# Substitutions in a minibinder against a Sphingomonadales PAS domain-containing protein

The starting design is a 63-residue minibinder that rests two helices and a loop against a PAS domain-containing protein from Sphingomonadales. All structures and changes in binding described here are predictions of a computational model, not experimental observations.

Target sequence, which may be one domain of the protein: MRPTEPLPLHHSWPLHDLHQHLASATLDDHTARDDEALAERGLGLWHCDLGDNSLSWTSGVYDLFGIERDMVVPRDLAVSLYAPDSREAMERLRAYAIRHRRGFTLDVEIRPLDGGDCTMRLITAPILKGAQVIALHGVKQFLPRGSAASRGLDPTIFVLP

Starting design: SERRAKSGLSPRDVEKLLRPRLRRYRGTPEAPDAEAQAADVLRWLFPEELTDEEIAEIIRELR

The predicted pose of the binder on its target:
Amino acid sequence: MRPTEPLPLHHSWPLHDLHQHLASATLDDHTARDDEALAERGLGLWHCDLGDNSLSWTSGVYDLFGIERDMVVPRDLAVSLYAPDSREAMERLRAYAIRHRRGFTLDVEIRPLDGGDCTMRLITAPILKGAQVIALHGVKQFLPRGSAASRGLDPTIFVLP
Amino acid sequence: SERRAKSGLSPRDVEKLLRPRLRRYRGTPEAPDAEAQAADVLRWLFPEELTDEEIAEIIRELR
Repeated sequence: MRPTEPLPLHHSWPLHDLHQHLASATLDDHTARDDEALAERGLGLWHCDLGDNSLSWTSGVYDLFGIERDMVVPRDLAVSLYAPDSREAMERLRAYAIRHRRGFTLDVEIRPLDGGDCTMRLITAPILKGAQVIALHGVKQFLPRGSAASRGLDPTIFVLP
Repeated sequence: SERRAKSGLSPRDVEKLLRPRLRRYRGTPEAPDAEAQAADVLRWLFPEELTDEEIAEIIRELR
């Protein structure tokens, strides 16, 4: 087994920084509660129960993956729509975050069912019951290529091949 | 006995999801990339249940 680069430390953050990583400068309280307004901005909220890996998505997440909004989406299907290198990085970082009770931010390439490839920012935070992580939740955000916002994030951004 | 992914999806369920994407790219220069992506989805979901030959046949039928 070759030594692993400490990639998870670069892309993960302690839970006390949660507000910083979830607070988009562009979101207000009204927009954050409006499913269609979030979707129009390329944003979606998500939740994953770690007991059975069931997913709950707002409309913007369905739009990102190109999936019809009335489908119950299994986690393995959602993961299958990540480009292979992004899939590997996300799974490794997710496991690290669960083990160490940390949040993480990762930019990934996905291949939506209804469109061409795009970059998605995945912001993930654990939900704890006592010391145990019982769920993950966060934000999925469409990133346009060449966005100034994506250029302003250093060194927490996973660079895709 | 019907083959299934961890989630309970069958290959037939996944074919229904992949067909519109492959249809969109049919006859375009992007068709080989779309087919490669569809093959990767099937390989990821059914790593022990489908052979590479079976995946290739499914892609030919969706073409």

In the binder's loop, Ser7 hydrogen bonds to target Asp76 and, like Leu9, lies against target Pro74. The first helix sets Leu17 against the target's hydrophobic Met71, Leu77 and Leu113, while Arg21 and Arg24 reach the target loop around Asp114. From the second helix, Gln37 meets target Arg111, and Asp40 pairs with target Arg87. Binder Val41, Trp44 and Leu45 gather around the target's helical Ser80.

Each candidate is made from the best design so far and compared with it.

## Leu9 to Trp

Binder Leu9, which lies against target Pro74 and Leu77, becomes tryptophan. The candidate ranks lower and is set aside. It cannot be placed reliably on the target, so its contacts are unknown, but the large indole ring may fit poorly in a space that suits leucine.

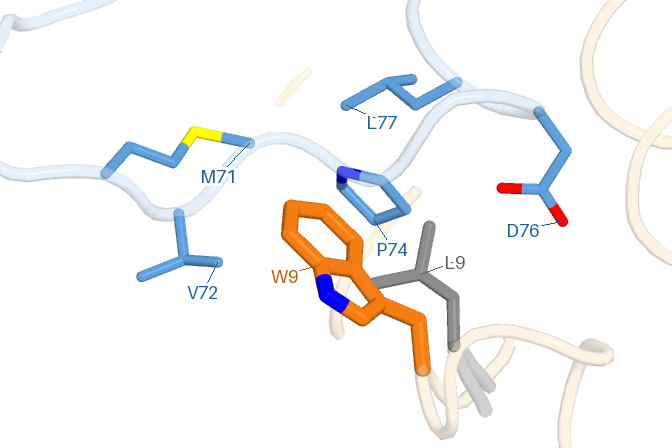
Leu9 to Trp, with the old side chain in gray, the new one in orange, and target residues including Pro74, Asp76 and Leu77 in blue. In every panel, a dashed line is a polar contact in that particular model; the discussion ignores those that don't recur across predictions.

## Arg21 to Glu and Gln37 to Tyr

This candidate puts glutamate at binder position 21 and tyrosine at 37. Arg21 hydrogen bonds to the target backbone at Pro112 and Gly115, touches Leu113 and forms a salt bridge with Asp117. Gln37 rests against target Arg111 and bonds to its backbone.

Predicted affinity falls sharply, and neither substitution is kept. The model finds no dependable binding arrangement. Glutamate could be repelled by target Asp114 and Asp117, but its effect cannot be separated from that of the tyrosine.

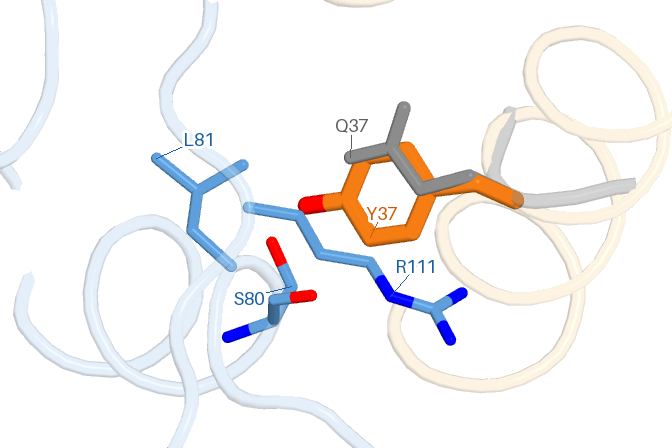
Gln37 to Tyr, with the candidate laid onto the earlier design's pose beside target Ser80, Leu81 and Arg111.

## Gln37 to His

Histidine replaces binder Gln37, the partner of target Arg111. The ranking is essentially unchanged, and glutamine stays. His37 still leans on Arg111 but lacks the hydrogen bond to its backbone, which suggests that this bond contributes little or that contact with the ring makes up for it.

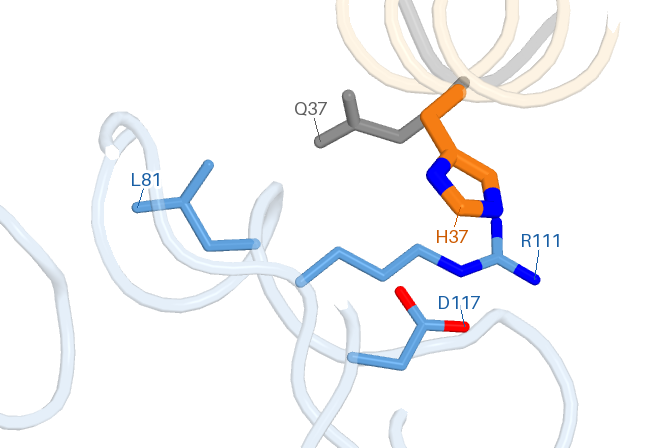
Gln37 to His, near target Leu81, Arg111 and Asp117.

## Trp44 to Asp

Binder Trp44, which covers target Val79, Ser80 and Arg87, is changed to aspartate. This candidate ranks lower and is dropped. Its position on the target is uncertain. Although an acid might seem a good partner for Arg87, such a short, charged side chain probably cannot replace the broad surface of an aromatic ring.

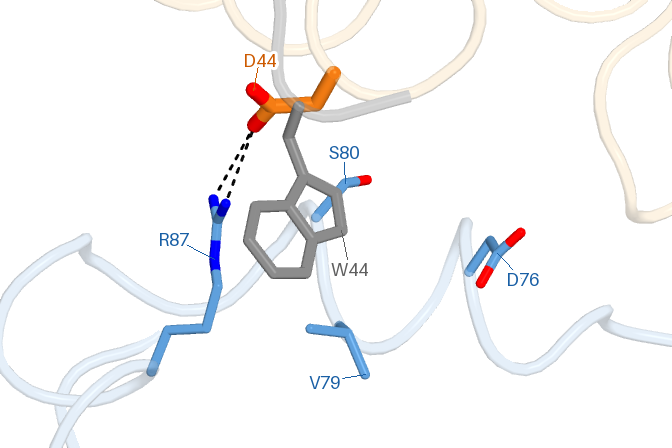
Trp44 to Asp, with target Asp76, Val79, Ser80 and Arg87.

## Trp44 to Tyr

The same tryptophan, lying over target Val79, Ser80 and Arg87, is changed to tyrosine. Predicted affinity rises greatly, making this the best design so far. Tyr44 keeps those contacts and also presses against target Asp76. A likely explanation is that the smaller ring, with its polar hydroxyl, fits this partly polar surface more closely while still covering it.

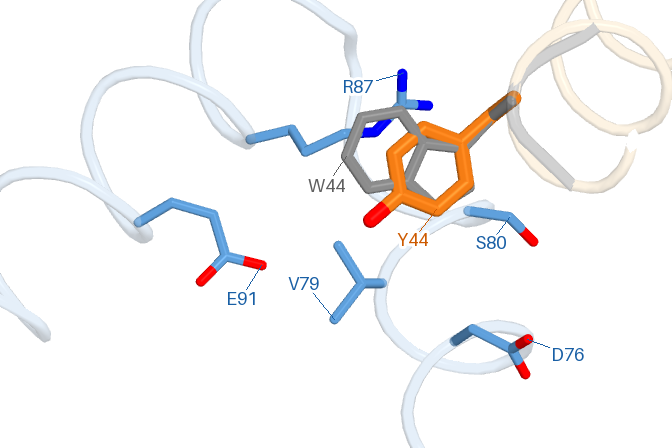
Trp44 to Tyr, among target Asp76, Val79, Ser80, Arg87 and Glu91.

## Gln37 to Asn

With Tyr44 in place, binder Gln37 is shortened to asparagine at its contact with target Arg111. Predicted affinity holds about level, so the substitution is not carried forward. Asn37 stays against Arg111 and hydrogen bonds to both it and target Asp117, and binder Arg21 also gains contact with Arg111. The added polar bonding may do no more than repay the cost of displacing water.

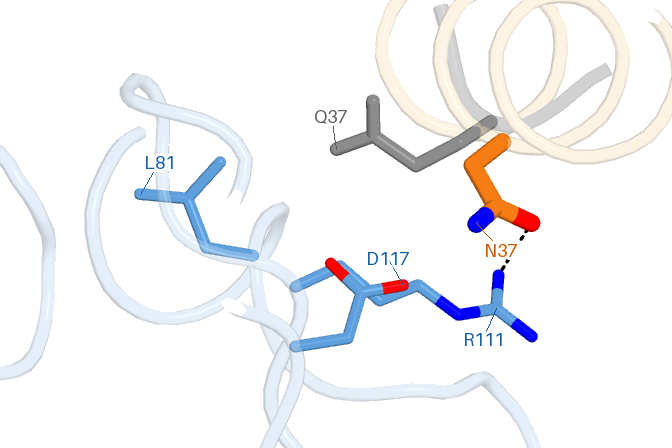
Gln37 to Asn, beside target Leu81, Arg111 and Asp117.

## Lys6 to His

Lys6, in the binder's loop, only grazes target Asp76 and is replaced by histidine. The candidate ranks about the same, and lysine remains. His6 makes equally marginal contact, so the lysine's positive charge appears to gain little from the nearby acid.

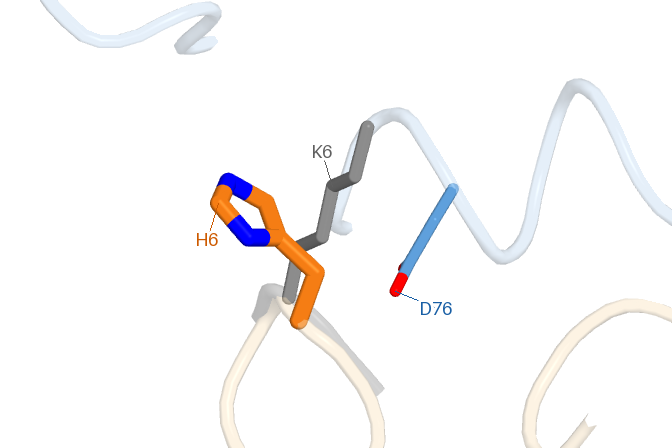
Lys6 to His, next to target Asp76.

## Lys6 to Asn and Pro11 to Val

Binder Lys6 becomes asparagine, and Pro11 in the first helix becomes valine. The lysine brushes target Asp76, while the proline has no consistent contact with the target. The pair ranks higher, and both substitutions are carried forward.

Asn6 still only brushes Asp76, Val11 makes no lasting contact, and binder Arg24 loses its hydrogen bond to the backbone of target Asp114. These contacts do not explain the gain. A change in how the loop leads into the helix is possible, but neither substitution can be credited alone.

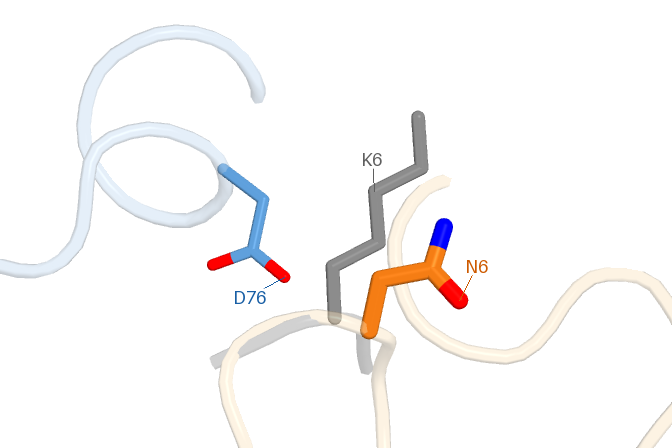
Lys6 to Asn, with target Asp76.

## Tyr44 to Trp

Binder Tyr44, in contact with target Asp76, Val79, Ser80 and Arg87, returns to tryptophan. Predicted affinity falls, and tyrosine is retained. Trp44 covers Val79, Ser80 and Arg87, but exchanges close packing against Asp76 for a hydrogen bond to its backbone. This agrees with the earlier comparison and suggests that the fit of the ring matters more than that bond.

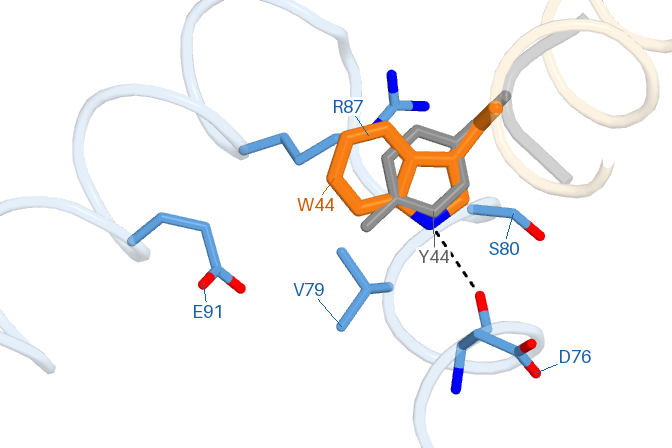
Tyr44 to Trp, among target Asp76, Val79, Ser80, Arg87 and Glu91.

## Val41 to Ala

Alanine takes the place of binder Val41, which sits against target Ser80. There is no clear change in rank, and valine stays. Ala41 still reaches Ser80. Elsewhere, binder Arg21 gains contact with target Arg111, and binder Gln37 gains a hydrogen bond to target Asp117. A methyl group may be enough here, or these adjustments may offset the lost bulk.

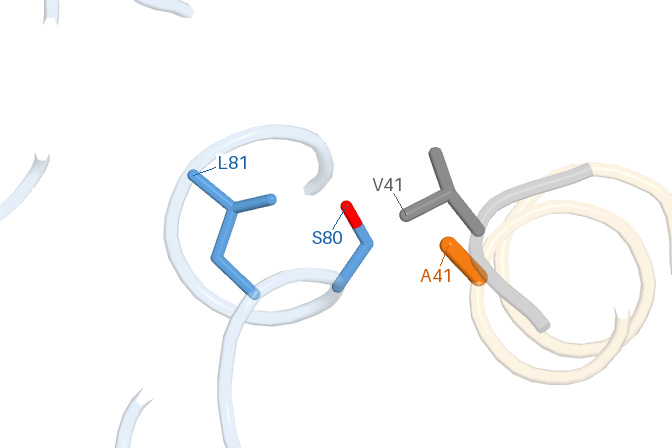
Val41 to Ala, beside target Ser80 and Leu81.

## Asn6 to Asp

Binder Asn6, at the fringe of target Asp76, becomes aspartate. The candidate ranks alongside the best design so far and does not replace it. Asp6 keeps the same faint contact, which is probably too loose for the like charges to matter much.

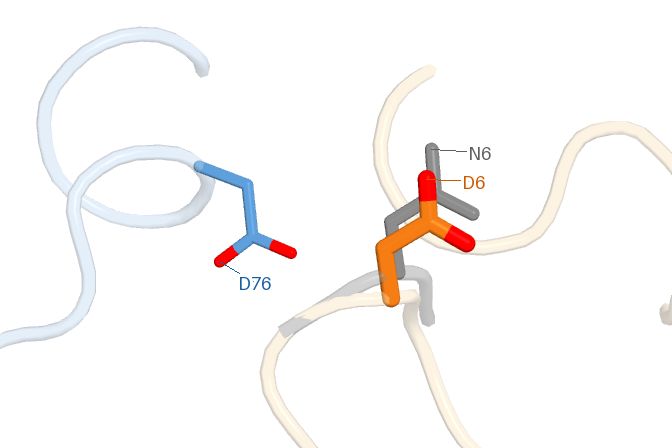
Asn6 to Asp, near target Asp76.

## Tyr25 to Ala

Tyr25, on the binder's first helix, skims target Gly115 and Gly116 and is cut back to alanine. Predicted affinity rises, and this candidate becomes the best design so far.

Ala25 has no persistent contact with the target. Binder Arg21, one helical turn away, now lies against target Gly115 and loses its hydrogen bonds to the backbone of Pro112 and Gly115. Removing the ring may let the helix settle more comfortably against the target loop, though the contacts alone do not establish why the exchange is favorable.

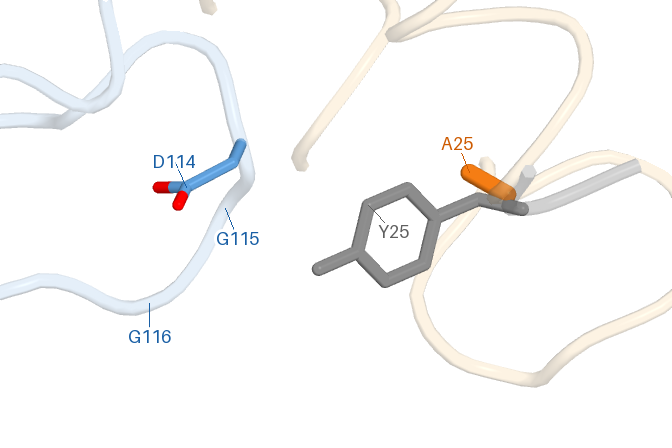
Tyr25 to Ala, with target Asp114, Gly115 and Gly116.

## Asn6 to Tyr

In the design carrying Ala25, tyrosine replaces binder Asn6, which scarcely reaches target Asp76. The ranking stays much as it was, and asparagine is kept. Even the large ring makes only glancing contact with Asp76, consistent with a position that lies mostly outside the interface.

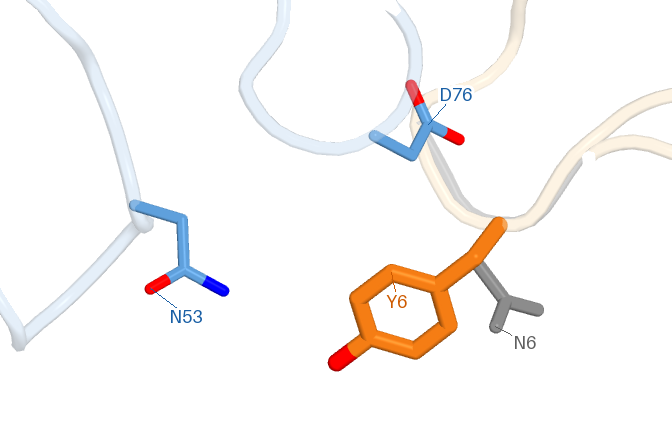
Asn6 to Tyr, near target Asn53 and Asp76.

## Asp40 to Pro

Binder Asp40, which forms a salt bridge with target Arg87, becomes proline. The candidate ranks far lower and is discarded. Pro40 has no stable target contact, and binder Val41 loses its contact with target Ser80. On the first helix, Arg21 moves from target Gly115 to Asp114, and Arg24 gains a salt bridge with target Glu68.

Proline removes the charge and also lacks the backbone amide hydrogen needed within a helix. The penalty may therefore reflect both the lost salt bridge and a distorted second helix.

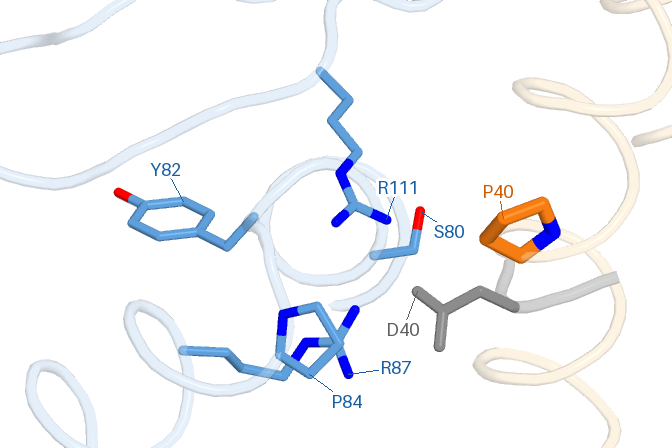
Asp40 to Pro, with target residues including Ser80, Pro84 and Arg87.

## Leu45 to Lys

Lysine is substituted for binder Leu45, which nestles against target Asp76, Leu77 and Ser80. A large fall in predicted affinity follows, so leucine stays. No reliable bound structure emerges. Placing a charge against Leu77 and giving up leucine's branched hydrophobic surface probably costs more than any pairing with Asp76 could return.

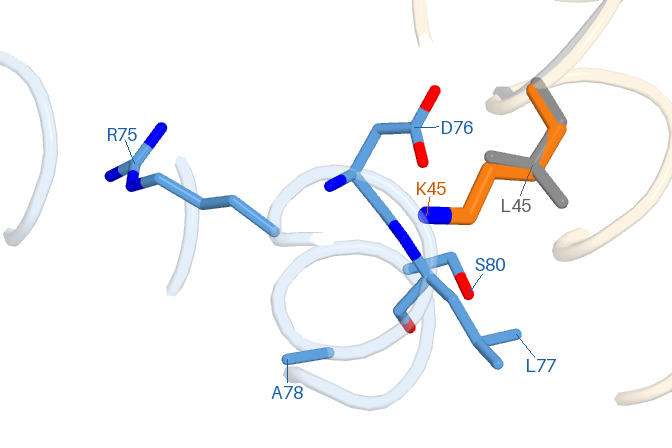
Leu45 to Lys, with the candidate laid onto the earlier design's pose near target residues including Asp76, Leu77 and Ser80.

## Arg21 to Thr and Glu30 to His

Binder Arg21 becomes threonine, and Glu30 in the second helix becomes histidine. The arginine lies against target Leu113 and Gly115, whereas the glutamate has no regular target partner. This combination ranks lower and is not kept.

The binder shifts on the target. Thr21 touches target Leu113 and Asp114 and hydrogen bonds to the backbone of Gly66, while His30 remains without a partner. Binder Leu17 and Leu18 gain contact with target Pro74 and Leu113, respectively, and binder Arg24 pairs with target Glu68. However, binder Ser7 loses its contact with Pro74 and its backbone hydrogen bond to target Asp76, and binder Asp40 loses its salt bridge to target Arg87. These losses plausibly outweigh the gains, although the result cannot be assigned to either substitution alone.

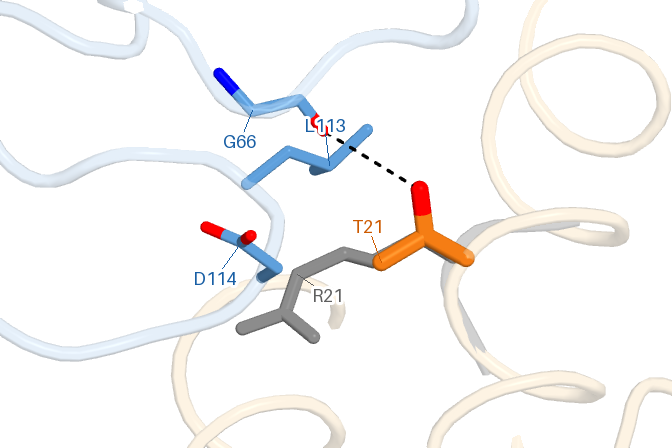
Arg21 to Thr, with the old binder laid onto the new pose beside target Gly66, Leu113 and Asp114.

## Arg21 to Asn

Binder Arg21, resting on target Leu113 and Gly115, is replaced by asparagine. Predicted affinity falls steeply, and arginine is retained. Asn21 only skirts target Leu113, Asp114 and Gly115, although binder Arg24 regains its hydrogen bond to the Asp114 backbone. Asparagine seems too short to lie along this loop, and it lacks the positive charge that may suit the loop's acidic residues.

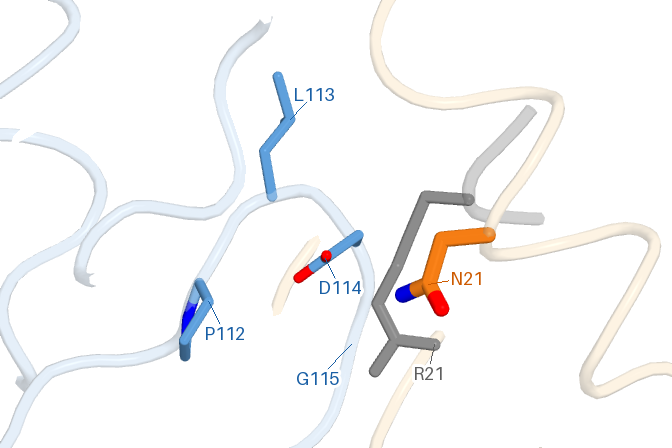
Arg21 to Asn, with target Pro112, Leu113, Asp114 and Gly115.

## The design with Asn6, Val11, Ala25 and Tyr44

The best design overall carries Lys6 to Asn, Pro11 to Val, Tyr25 to Ala and Trp44 to Tyr. It ranks far higher than the starting design, and its interface is predicted with confidence.

Final design: SERRANSGLSVRDVEKLLRPRLRRARGTPEAPDAEAQAADVLRYLFPEELTDEEIAEIIRELR

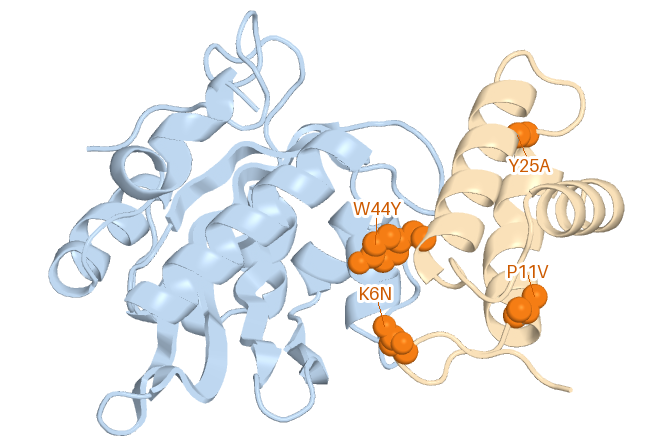
The whole final complex, with the target in pale blue, the binder in pale orange and the side chains that differ from the start as orange spheres.

## What the predictions favor for this target

The predictions favor an intact second helix laid across the target surface from Asp76 to Arg87. Binder position 44 does best with tyrosine, ahead of the larger tryptophan and the small, charged aspartate. Beside it, hydrophobic Leu45 is strongly preferred to lysine, and Asp40, paired with target Arg87, is strongly preferred to proline.

On the first helix, the long, positive Arg21 is favored against target Leu113 and Gly115, with alanine preferred to tyrosine at position 25. In the binder's loop, Leu9 suits the surface at target Pro74 better than tryptophan does. Binder Ser7 and Leu17 also remain in the interface, though neither is varied. Other positions are more permissive: 6 accepts diverse side chains, 37 accepts glutamine, histidine or asparagine, and 41 accepts valine or alanine. Asn6 and Val11 are supported only as a pair.

The changes to avoid, according to the predictions, are extra bulk at binder position 9, a short side chain at 21, proline at 40, and a charged residue in place of the ring at 44 or the leucine at 45.